The target was a 2Fe-2S ferredoxin from Pseudobdellovibrionaceae.

Target sequence: MSGYKQHLFICTNSPDREGKCGSKGSEELRLALKQRCGKEFGKDVRVNASGCLGHCERGIAAVLYPQGEWFLDLAKEDQEVLFRAVQEKIK

Starting nanobody binder, numbered sequentially along the chain: QVQLVESGGGLVQAGGSLRLSCAASGITLSKSANGWYRQAPGKERELVAGILKSGSYAYYADSVKGRFTISRDNAKNTVYLQMNSLKPEDTAVYYCAAFIADGEYYEYWGQGTQVTVSS

Backbone model:
């Protein structure tokens, strides 16, 4: 943890396989969150791509550290809930 | 034209309950991510409760967990917020929101409904 207060990991695994996070638009979700969090929180937040987080069947999956808070069944439309979850932790 | 119309706000004593409703037109809520957000004077707008596009999960701000419940009635194209055990700190304007990712990302917000909790 390179001095960031929060790390959001978004699974982008297997974009070419149906039912995996990558095939559900997770890279689009990750990029949107990276842009918004970078603008609003600067160096306090890192938004990362990850491989399999162990919940591909409940994808798109994300996890927020250090809390270990999981977000499952995400779609591209769920950008706002993720952004606000991060915001709540940065205060 | 997309419209989100909040109702059910008002003045309530501490410990009381309110049920907020958000009726949508021009958009199908089951195809969107939905949520309730609030803004108190001098504070930033914050998430209160969100329901995923899938409808399988609801996410709550820590300050309202166990007291508030979000739900969506797809047949009525309406999202609800049941607010129990209200505290003066819950006083704010409450906004309904819907989000669509359809080539571009669209945010739709209601005009807000005031909730005032008196001690």
């Amino acid at each position: 943890m390179s001095g960031y207060k929060q790390h959001l990991f978004i699974c982008t695994n297997s974009p070419d396989r149906e039912g995996k996070c990558g095939s559900k638009g997770s890279e689009e979700l990750r990029l949107a969150l990276k842009q918004r969090c970078g603008k609003e929180f600067g160096k306090d937040v890192r938004v990362n791509a990850s491989g399999c987080l162990g919940h591909c069947e409940r994808g798109i999956a994300a996890v927020l550290y250090p809390q270990g808070e999981w977000f499952l069944d995400l779609a591209k439309e769920d950008q706002e809930v993720l952004f606000r979850a991060v915001q709540e932790k940065i205060k | 034209q997309v419209q989100l119309v909040e109702s059910g706000g008002g003045l309530v004593q501490a410990g009381g309950s309110l049920r907020l409703s958000c009726a949508a037109s021009g958009i199908t809520l089951s195809k969107s991510a939905n949520g309730w957000y609030r803004q108190a004077p001098g504070k930033e707008r914050e998430l209160v409760a969100g329901i995923l596009k899938s409808g399988s999960y609801a996410y709550y701000a820590d300050s309202v967990k166990g007291r508030f419940t979000i739900s969506r009635d797809n047949a009525k194209n309406t999202v609800y917020l049941q607010m129990n055990s209200l505290k003066p700190e819950d006083t704010a304007v409450y906004y309904c929101a819907a989000f669509i990712a359809d080539g571009e990302y669209y945010e739709y917000w209601g005009q807000g409904t005031q909730v005032t909790v008196s001690s």

All structures, and the effect of each mutation, came from computational prediction rather than measurement.

The first variant carried Tyr57Ser in the binder's CDR2 loop, where the tyrosine had hydrogen-bonded to target Arg58 and rested against that residue and Leu72. The mutation was predicted to be beneficial. The serine made no lasting contact, but binder Ser54 gained a hydrogen bond to the backbone of target Asp73, while binder Tyr37 and Tyr105 lost their contacts with target Glu80. Removing the ring may have let CDR2 settle differently. This variant became the parent sequence, the best design so far and the basis for further mutations.

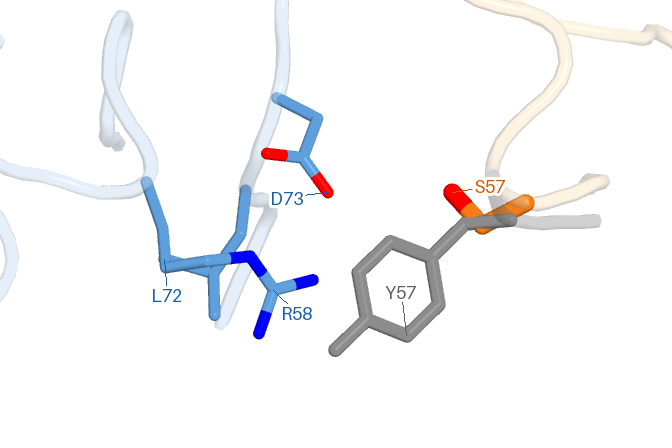
Tyr57Ser beside target Arg58, Leu72 and Asp73, with the old side chain in gray, the new one in orange and target residues in blue. These views use one predicted model apiece and draw its polar contacts as dashes; some don't hold up in repeat predictions, and the text doesn't count them.

Ser56Met replaced a CDR2 serine that lay against target Asp73 and hydrogen-bonded to it. The prediction was neutral, so the parent sequence stayed as it was. Methionine still touched Asp73 but made no hydrogen bond, and its larger surface may have offset that loss.

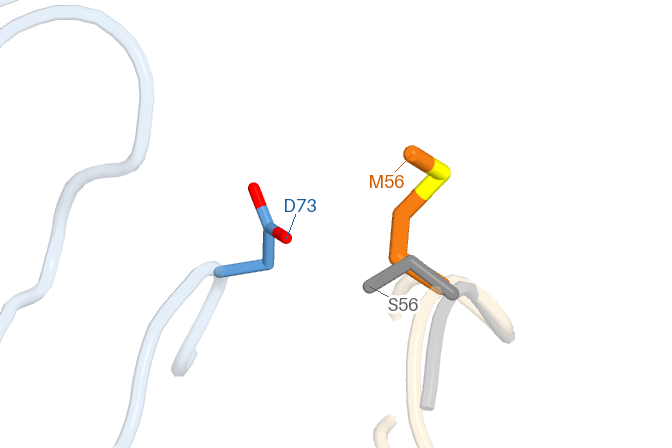
Ser56Met next to target Asp73.

In CDR3, Phe99Asn exchanged a ring that leaned on target Glu80 for a small amide. This was predicted to be deleterious. Asparagine only grazed target Glu77 and Glu80, and the hydrogen bond from binder Ser54 to target Asp73 disappeared. A salt bridge gained between binder Asp62 and target Lys89 apparently could not make up for the weaker packing.

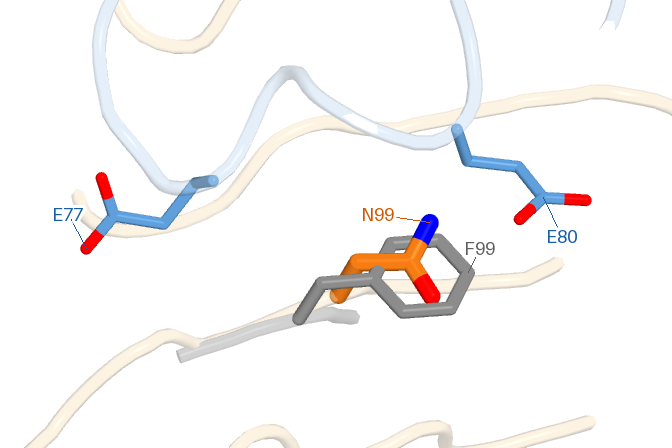
Phe99Asn with target Glu77 and Glu80.

Phe99Leu replaced the same ring over target Glu80 with a branched aliphatic side chain. It was predicted to be strongly deleterious, and the binder could no longer be placed reliably on the target. Hydrophobicity alone therefore seemed insufficient here, and the flat shape of the ring may have mattered. The contacts did not explain why leucine fared worse than asparagine.

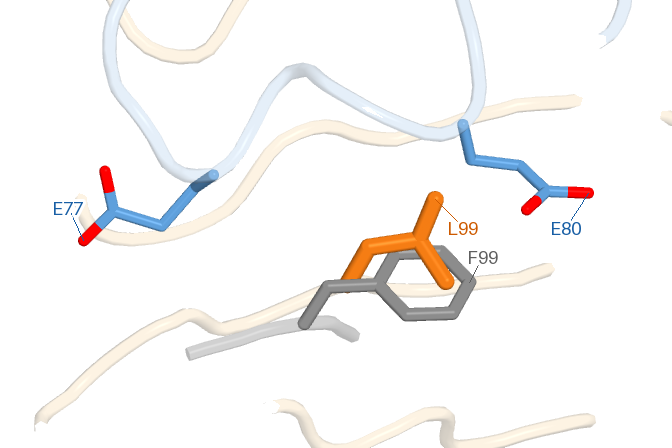
Phe99Leu with target Glu77 and Glu80.

Ala101Leu enlarged a CDR3 residue that sat against target Lys76 and Glu77 and made a backbone hydrogen bond to the latter. The predicted effect was deleterious. Leucine kept both neighbors and also reached target Glu28, but the backbone hydrogen bond moved to Lys76. The extra bulk probably nudged the loop out of position, a reminder that added contact need not mean a better fit.

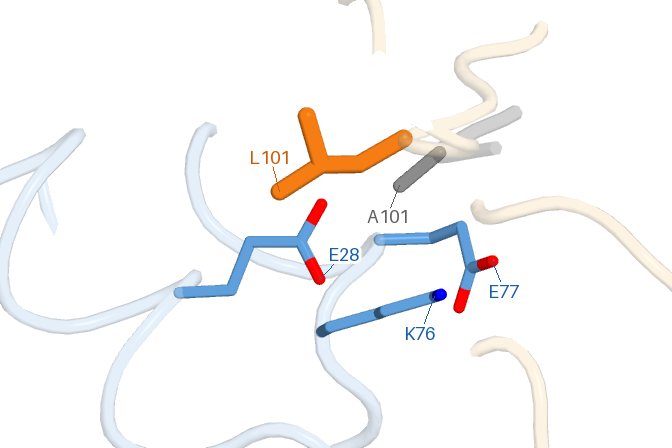
Ala101Leu among target Glu28, Lys76 and Glu77.

The next variant combined Leu29Phe + Lys53Arg + Ser57Tyr + Ile100Glu. Binder Lys53, in CDR2, had touched target Ala75, formed a salt bridge with Glu77 and made a backbone hydrogen bond to Asp78. Binder Ile100 had only brushed target Glu77, and the other two positions had no stable partner. The combination was predicted to be strongly deleterious and gave no dependable binding geometry. A new glutamate near the acidic target loop may have been repelled, though no mutation was isolated.

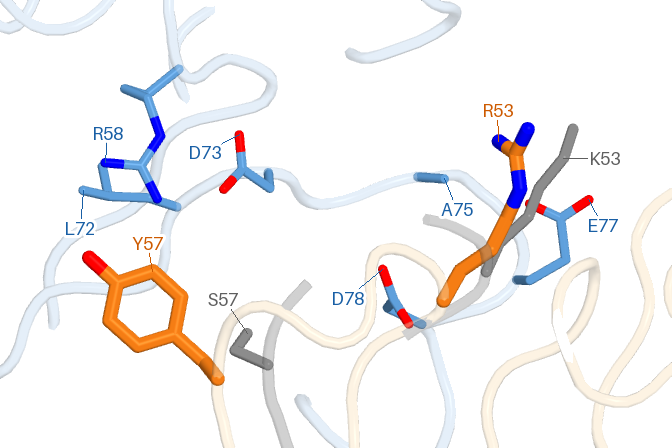
Lys53Arg and Ser57Tyr near target Arg58, Leu72, Glu77 and Asp78.

Lys53Arg + Ser54Tyr + Ser56Lys + Phe99His altered the lysine paired with target Glu77, the serines bonded to target Asp73 and the ring on target Glu80. The prediction was strongly deleterious, with the binder's placement left uncertain. Added positive charge might seem to suit an acidic surface, but larger side chains may not have fitted where the serines approached so closely.

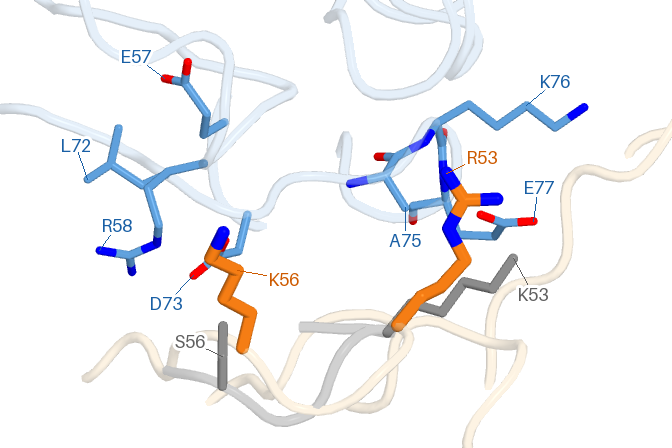
Lys53Arg and Ser56Lys laid onto the parent sequence's pose, near target Asp73, Ala75 and Glu77.

In Tyr59Asp + Phe99Tyr + Ile100Val + Tyr105Arg, the first mutation removed a CDR2 ring that touched target Val81 and hydrogen-bonded to Glu88. The CDR3 residues had met target Glu80, Glu77 (faintly) and Gln79, respectively. Together the mutations were predicted to be strongly deleterious, and no well-defined complex emerged. Aspartate at binder position 59 was a plausible liability, since it would suit neither a nonpolar valine nor a negative glutamate.

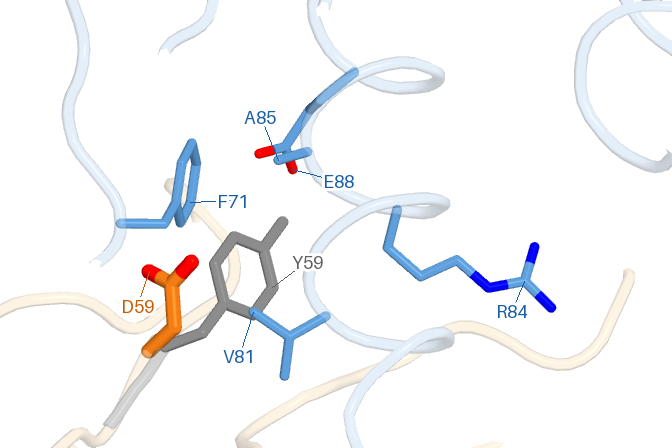
Tyr59Asp laid onto the parent sequence's pose, near target Val81, Ala85 and Glu88.

Ala33Ser + Gly50Leu + Tyr59Asp + Phe99Ile changed a CDR1 alanine lying against target Glu77 and Asp78 and a CDR2 glycine just within reach of target Val81, along with the rings on target Val81 and Glu80. This variant was also predicted to be strongly deleterious. Its contacts could not be assigned, but crowding at binder position 50 and the loss of both rings were possible causes.

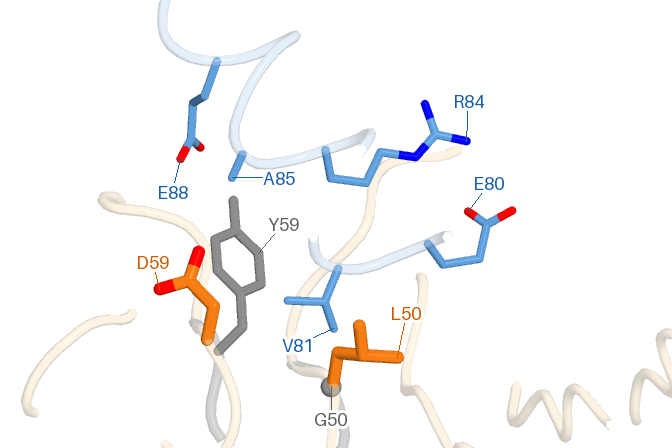
Tyr59Asp and Gly50Leu laid onto the parent sequence's pose, facing target Glu80, Val81 and Arg84.

Lys53Arg + Ser54Ile + Phe99His + Gly103His involved the binder's contacts with target Glu77, Asp73 and Glu80, plus a CDR3 glycine that skimmed target Glu28. The predicted result was strongly deleterious, without a settled orientation. Arginine preserved the charge at binder position 53, but it had appeared only alongside other mutations, so its own effect remained unknown.

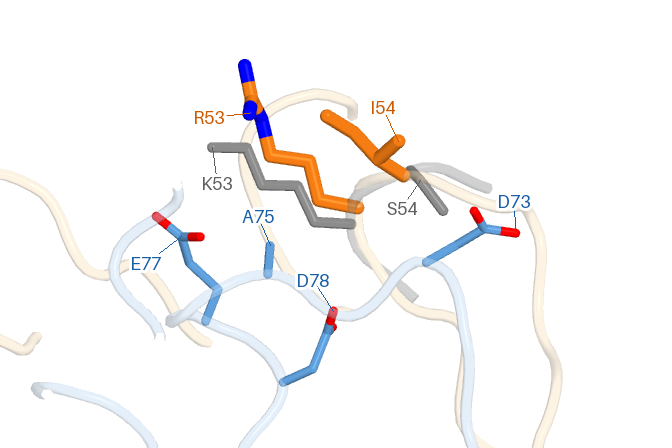
Lys53Arg and Ser54Ile laid onto the parent sequence's pose, beside target Asp73, Glu77 and Asp78.

Leu52Phe + Phe99Met + Gly103Ala + Glu107Asp included a CDR2 leucine nestled against target Asp73, Leu74 and Asp78. Binder Phe99 and Glu107 had lain on and near target Glu80, and binder Gly103 by target Glu28. The set was predicted to be strongly deleterious and yielded no trustworthy interface. Since every charge was conserved, altered shape was the likelier explanation.

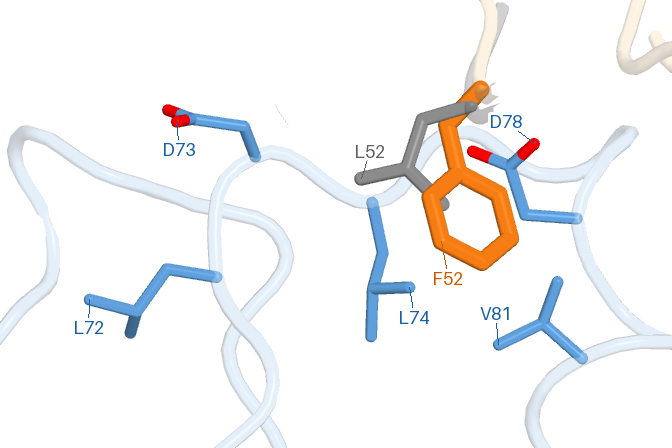
Leu52Phe laid onto the parent sequence's pose, among target Asp73, Leu74, Asp78 and Val81.

Phe99Tyr, on its own, added a hydroxyl to the ring resting on target Glu80. It was predicted to be neutral and was not carried forward. Tyrosine kept that packing, although binder Ser54 lost its hydrogen bond to target Asp73. Set beside asparagine and leucine, this result suggested that the position favored a large aromatic ring.

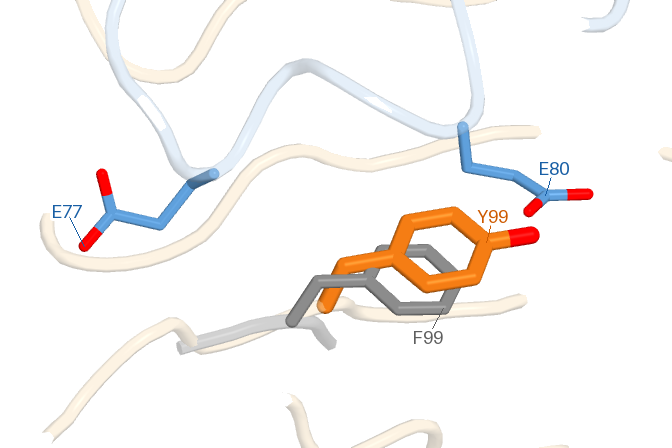
Phe99Tyr with target Glu77 and Glu80.

Ala33Lys + Lys53Asn + Phe99Asn + Ala101Glu changed residues from all three CDRs, which together had contacted target Ala75 through Asp78, as well as Glu80. A strongly deleterious effect was predicted, and the binder found no clear position. The variant removed the lysine that paired with target Glu77 and put a negative charge beside that residue, either of which could have added to the cost of Phe99Asn.

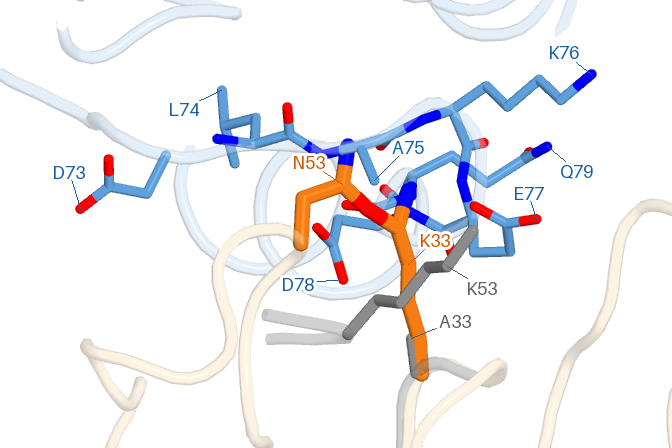
Lys53Asn and Ala33Lys laid onto the parent sequence's pose, along target Asp73 through Gln79.

In Lys31His + Ala33Lys + Ser54Lys + Ala101Ile, both alanines had sat against target Glu77, which binder Lys31 scarcely reached, and the serine had bonded to the backbone of target Asp73. These mutations were predicted to be strongly deleterious, leaving the interface unresolved. Replacing three small residues with large ones may have held the binder away from the target loop.

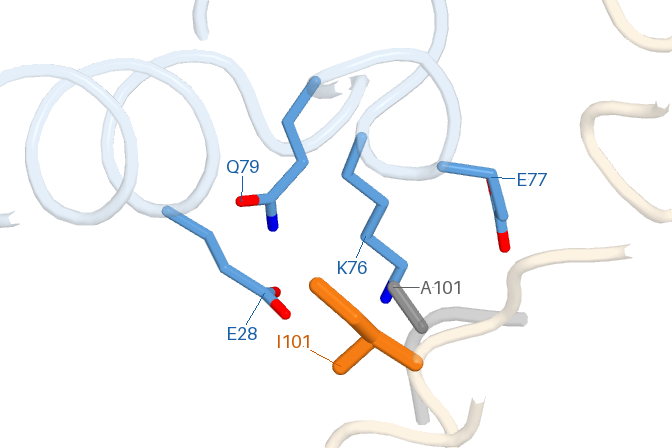
Ala101Ile laid onto the parent sequence's pose, near target Glu28, Lys76, Glu77 and Gln79.

Ile51Phe + Leu52Phe + Ser54Arg + Ser57Asp fell entirely within CDR2. Binder Leu52 and Ser54 had engaged the target around Asp73, whereas binder Ile51 had only grazed target Asp78 and binder Ser57 had no regular partner. Again the prediction was strongly deleterious, with no reliable arrangement of the two proteins. Too much bulk in CDR2 was a reasonable but untested explanation.

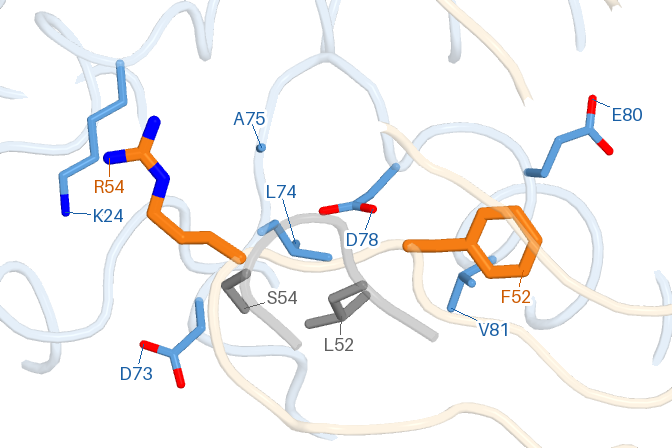
Leu52Phe and Ser54Arg laid onto the parent sequence's pose, near target Asp73, Leu74 and Asp78.

Leu52Ile moved the branch point of the side chain lying against target Asp73, Leu74 and Asp78. This mutation was predicted to be beneficial. Isoleucine retained those neighbors and added target Val81; elsewhere, binder Tyr59 gained contact with target Glu80, and binder Ser56 stopped packing against target Asp73. The new shape probably matched the nonpolar surface of target Leu74 and Val81 better without adding volume. The parent sequence now carried Leu52Ile + Tyr57Ser.

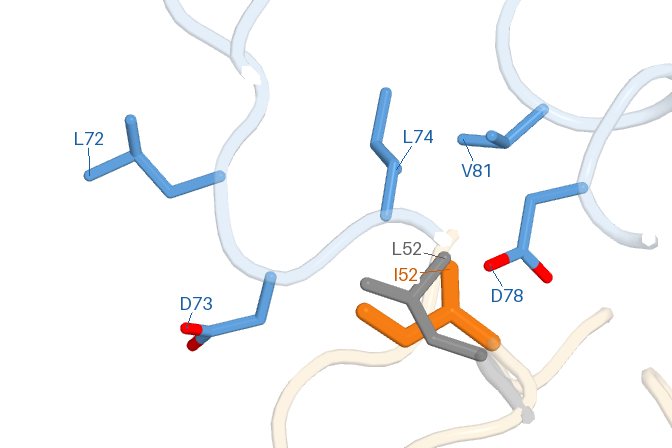
Leu52Ile among target Asp73, Leu74, Asp78 and Val81.

Ala33Asn + Ser54Gly + Ile100Lys + Gly103Lys replaced an alanine set against target Glu77, residues lightly touching target Asp73 and Glu77, and a glycine that now had no persistent contact. The variant was predicted to be strongly deleterious, and its binding geometry was uncertain. Extra lysines again brought no net benefit against this acidic surface, perhaps because binder position 33 was crowded or CDR3 needed the flexibility of its glycine.

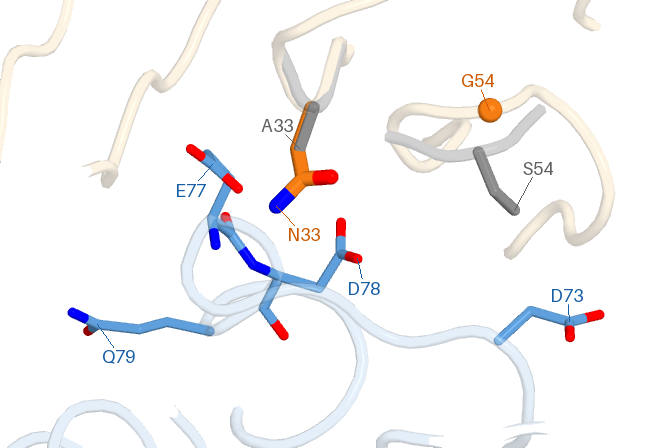
Ala33Asn and Ser54Gly laid onto the parent sequence's pose, near target Asp73, Glu77 and Asp78.

In Ser57Tyr + Ala58Thr + Tyr59Ala + Tyr106Lys, only binder Tyr59 had been in steady contact, with target Glu80 and Val81. The combination was predicted to be beneficial and became the parent sequence. The restored Tyr57 lay against target Phe71 and Ala85 instead of its original partners, and binder Ala59 also touched target Ala85. Binder Thr58 and Lys106 made no lasting contact. In the binder's framework, Tyr37 regained target Glu80, Asp62 made a backbone hydrogen bond to target Glu88, and Lys65 approached the like-charged target Lys89. Shrinking residue 59 may have opened a nonpolar site for the ring at 57, which would explain why a tyrosine worth removing earlier was now accommodated, although no single mutation could be credited.

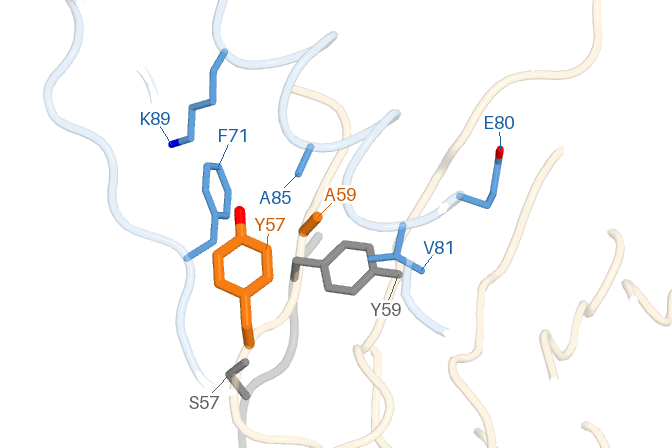
Tyr59Ala and Ser57Tyr with target Phe71, Glu80, Val81 and Ala85.

That variant was the best overall, differing from the start by Leu52Ile + Ala58Thr + Tyr59Ala + Tyr106Lys. Together these mutations were predicted to be strongly beneficial, and the interface was modelled with moderate confidence.

Final sequence: QVQLVESGGGLVQAGGSLRLSCAASGITLSKSANGWYRQAPGKERELVAGIIKSGSYTAYADSVKGRFTISRDNAKNTVYLQMNSLKPEDTAVYYCAAFIADGEYKEYWGQGTQVTVSS

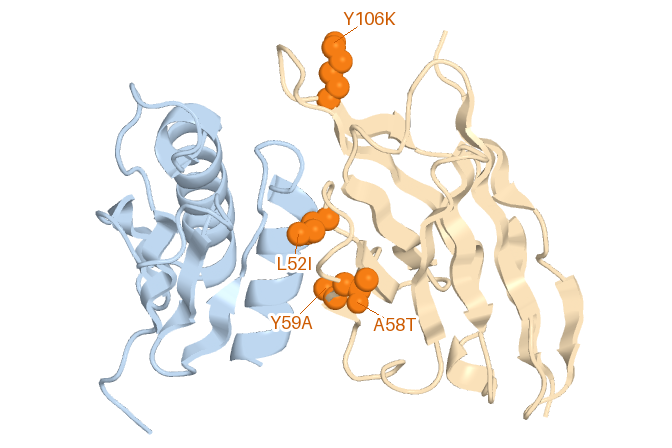
The final complex, with the target in pale blue, the binder in pale orange and the side chains that differ from the start as orange spheres.

Overall, the predictions favored a binder that fitted closely around the target's acidic loop from Asp73 to Asp78 and the helix after it. The clearest evidence came from single mutations in the binder: isoleucine at 52 against target Leu74 and Val81, phenylalanine or tyrosine at 99 over target Glu80, and alanine rather than leucine at 101 beside target Lys76 and Glu77. Binder position 56 accepted either serine or methionine.

The best design also kept a small Ala33 against target Glu77 and Asp78, and Lys53 in a salt bridge with target Glu77, though neither was tested alone. Binder Tyr37 hydrogen-bonded to target Glu80, while binder Tyr105 and Glu107 met target Arg36 through a hydrogen bond and a salt bridge. Binder positions 57 and 59 seemed best treated as a pair, with a ring at one and a small residue at the other.

The predictions disfavored losing the ring at binder position 99, as well as combinations that enlarged residues 33, 52 or 54 or introduced acidic side chains near the target's carboxylates. Adding positive charge around the acidic loop did not rescue such combinations, which suggested that charge was no substitute for a close fit.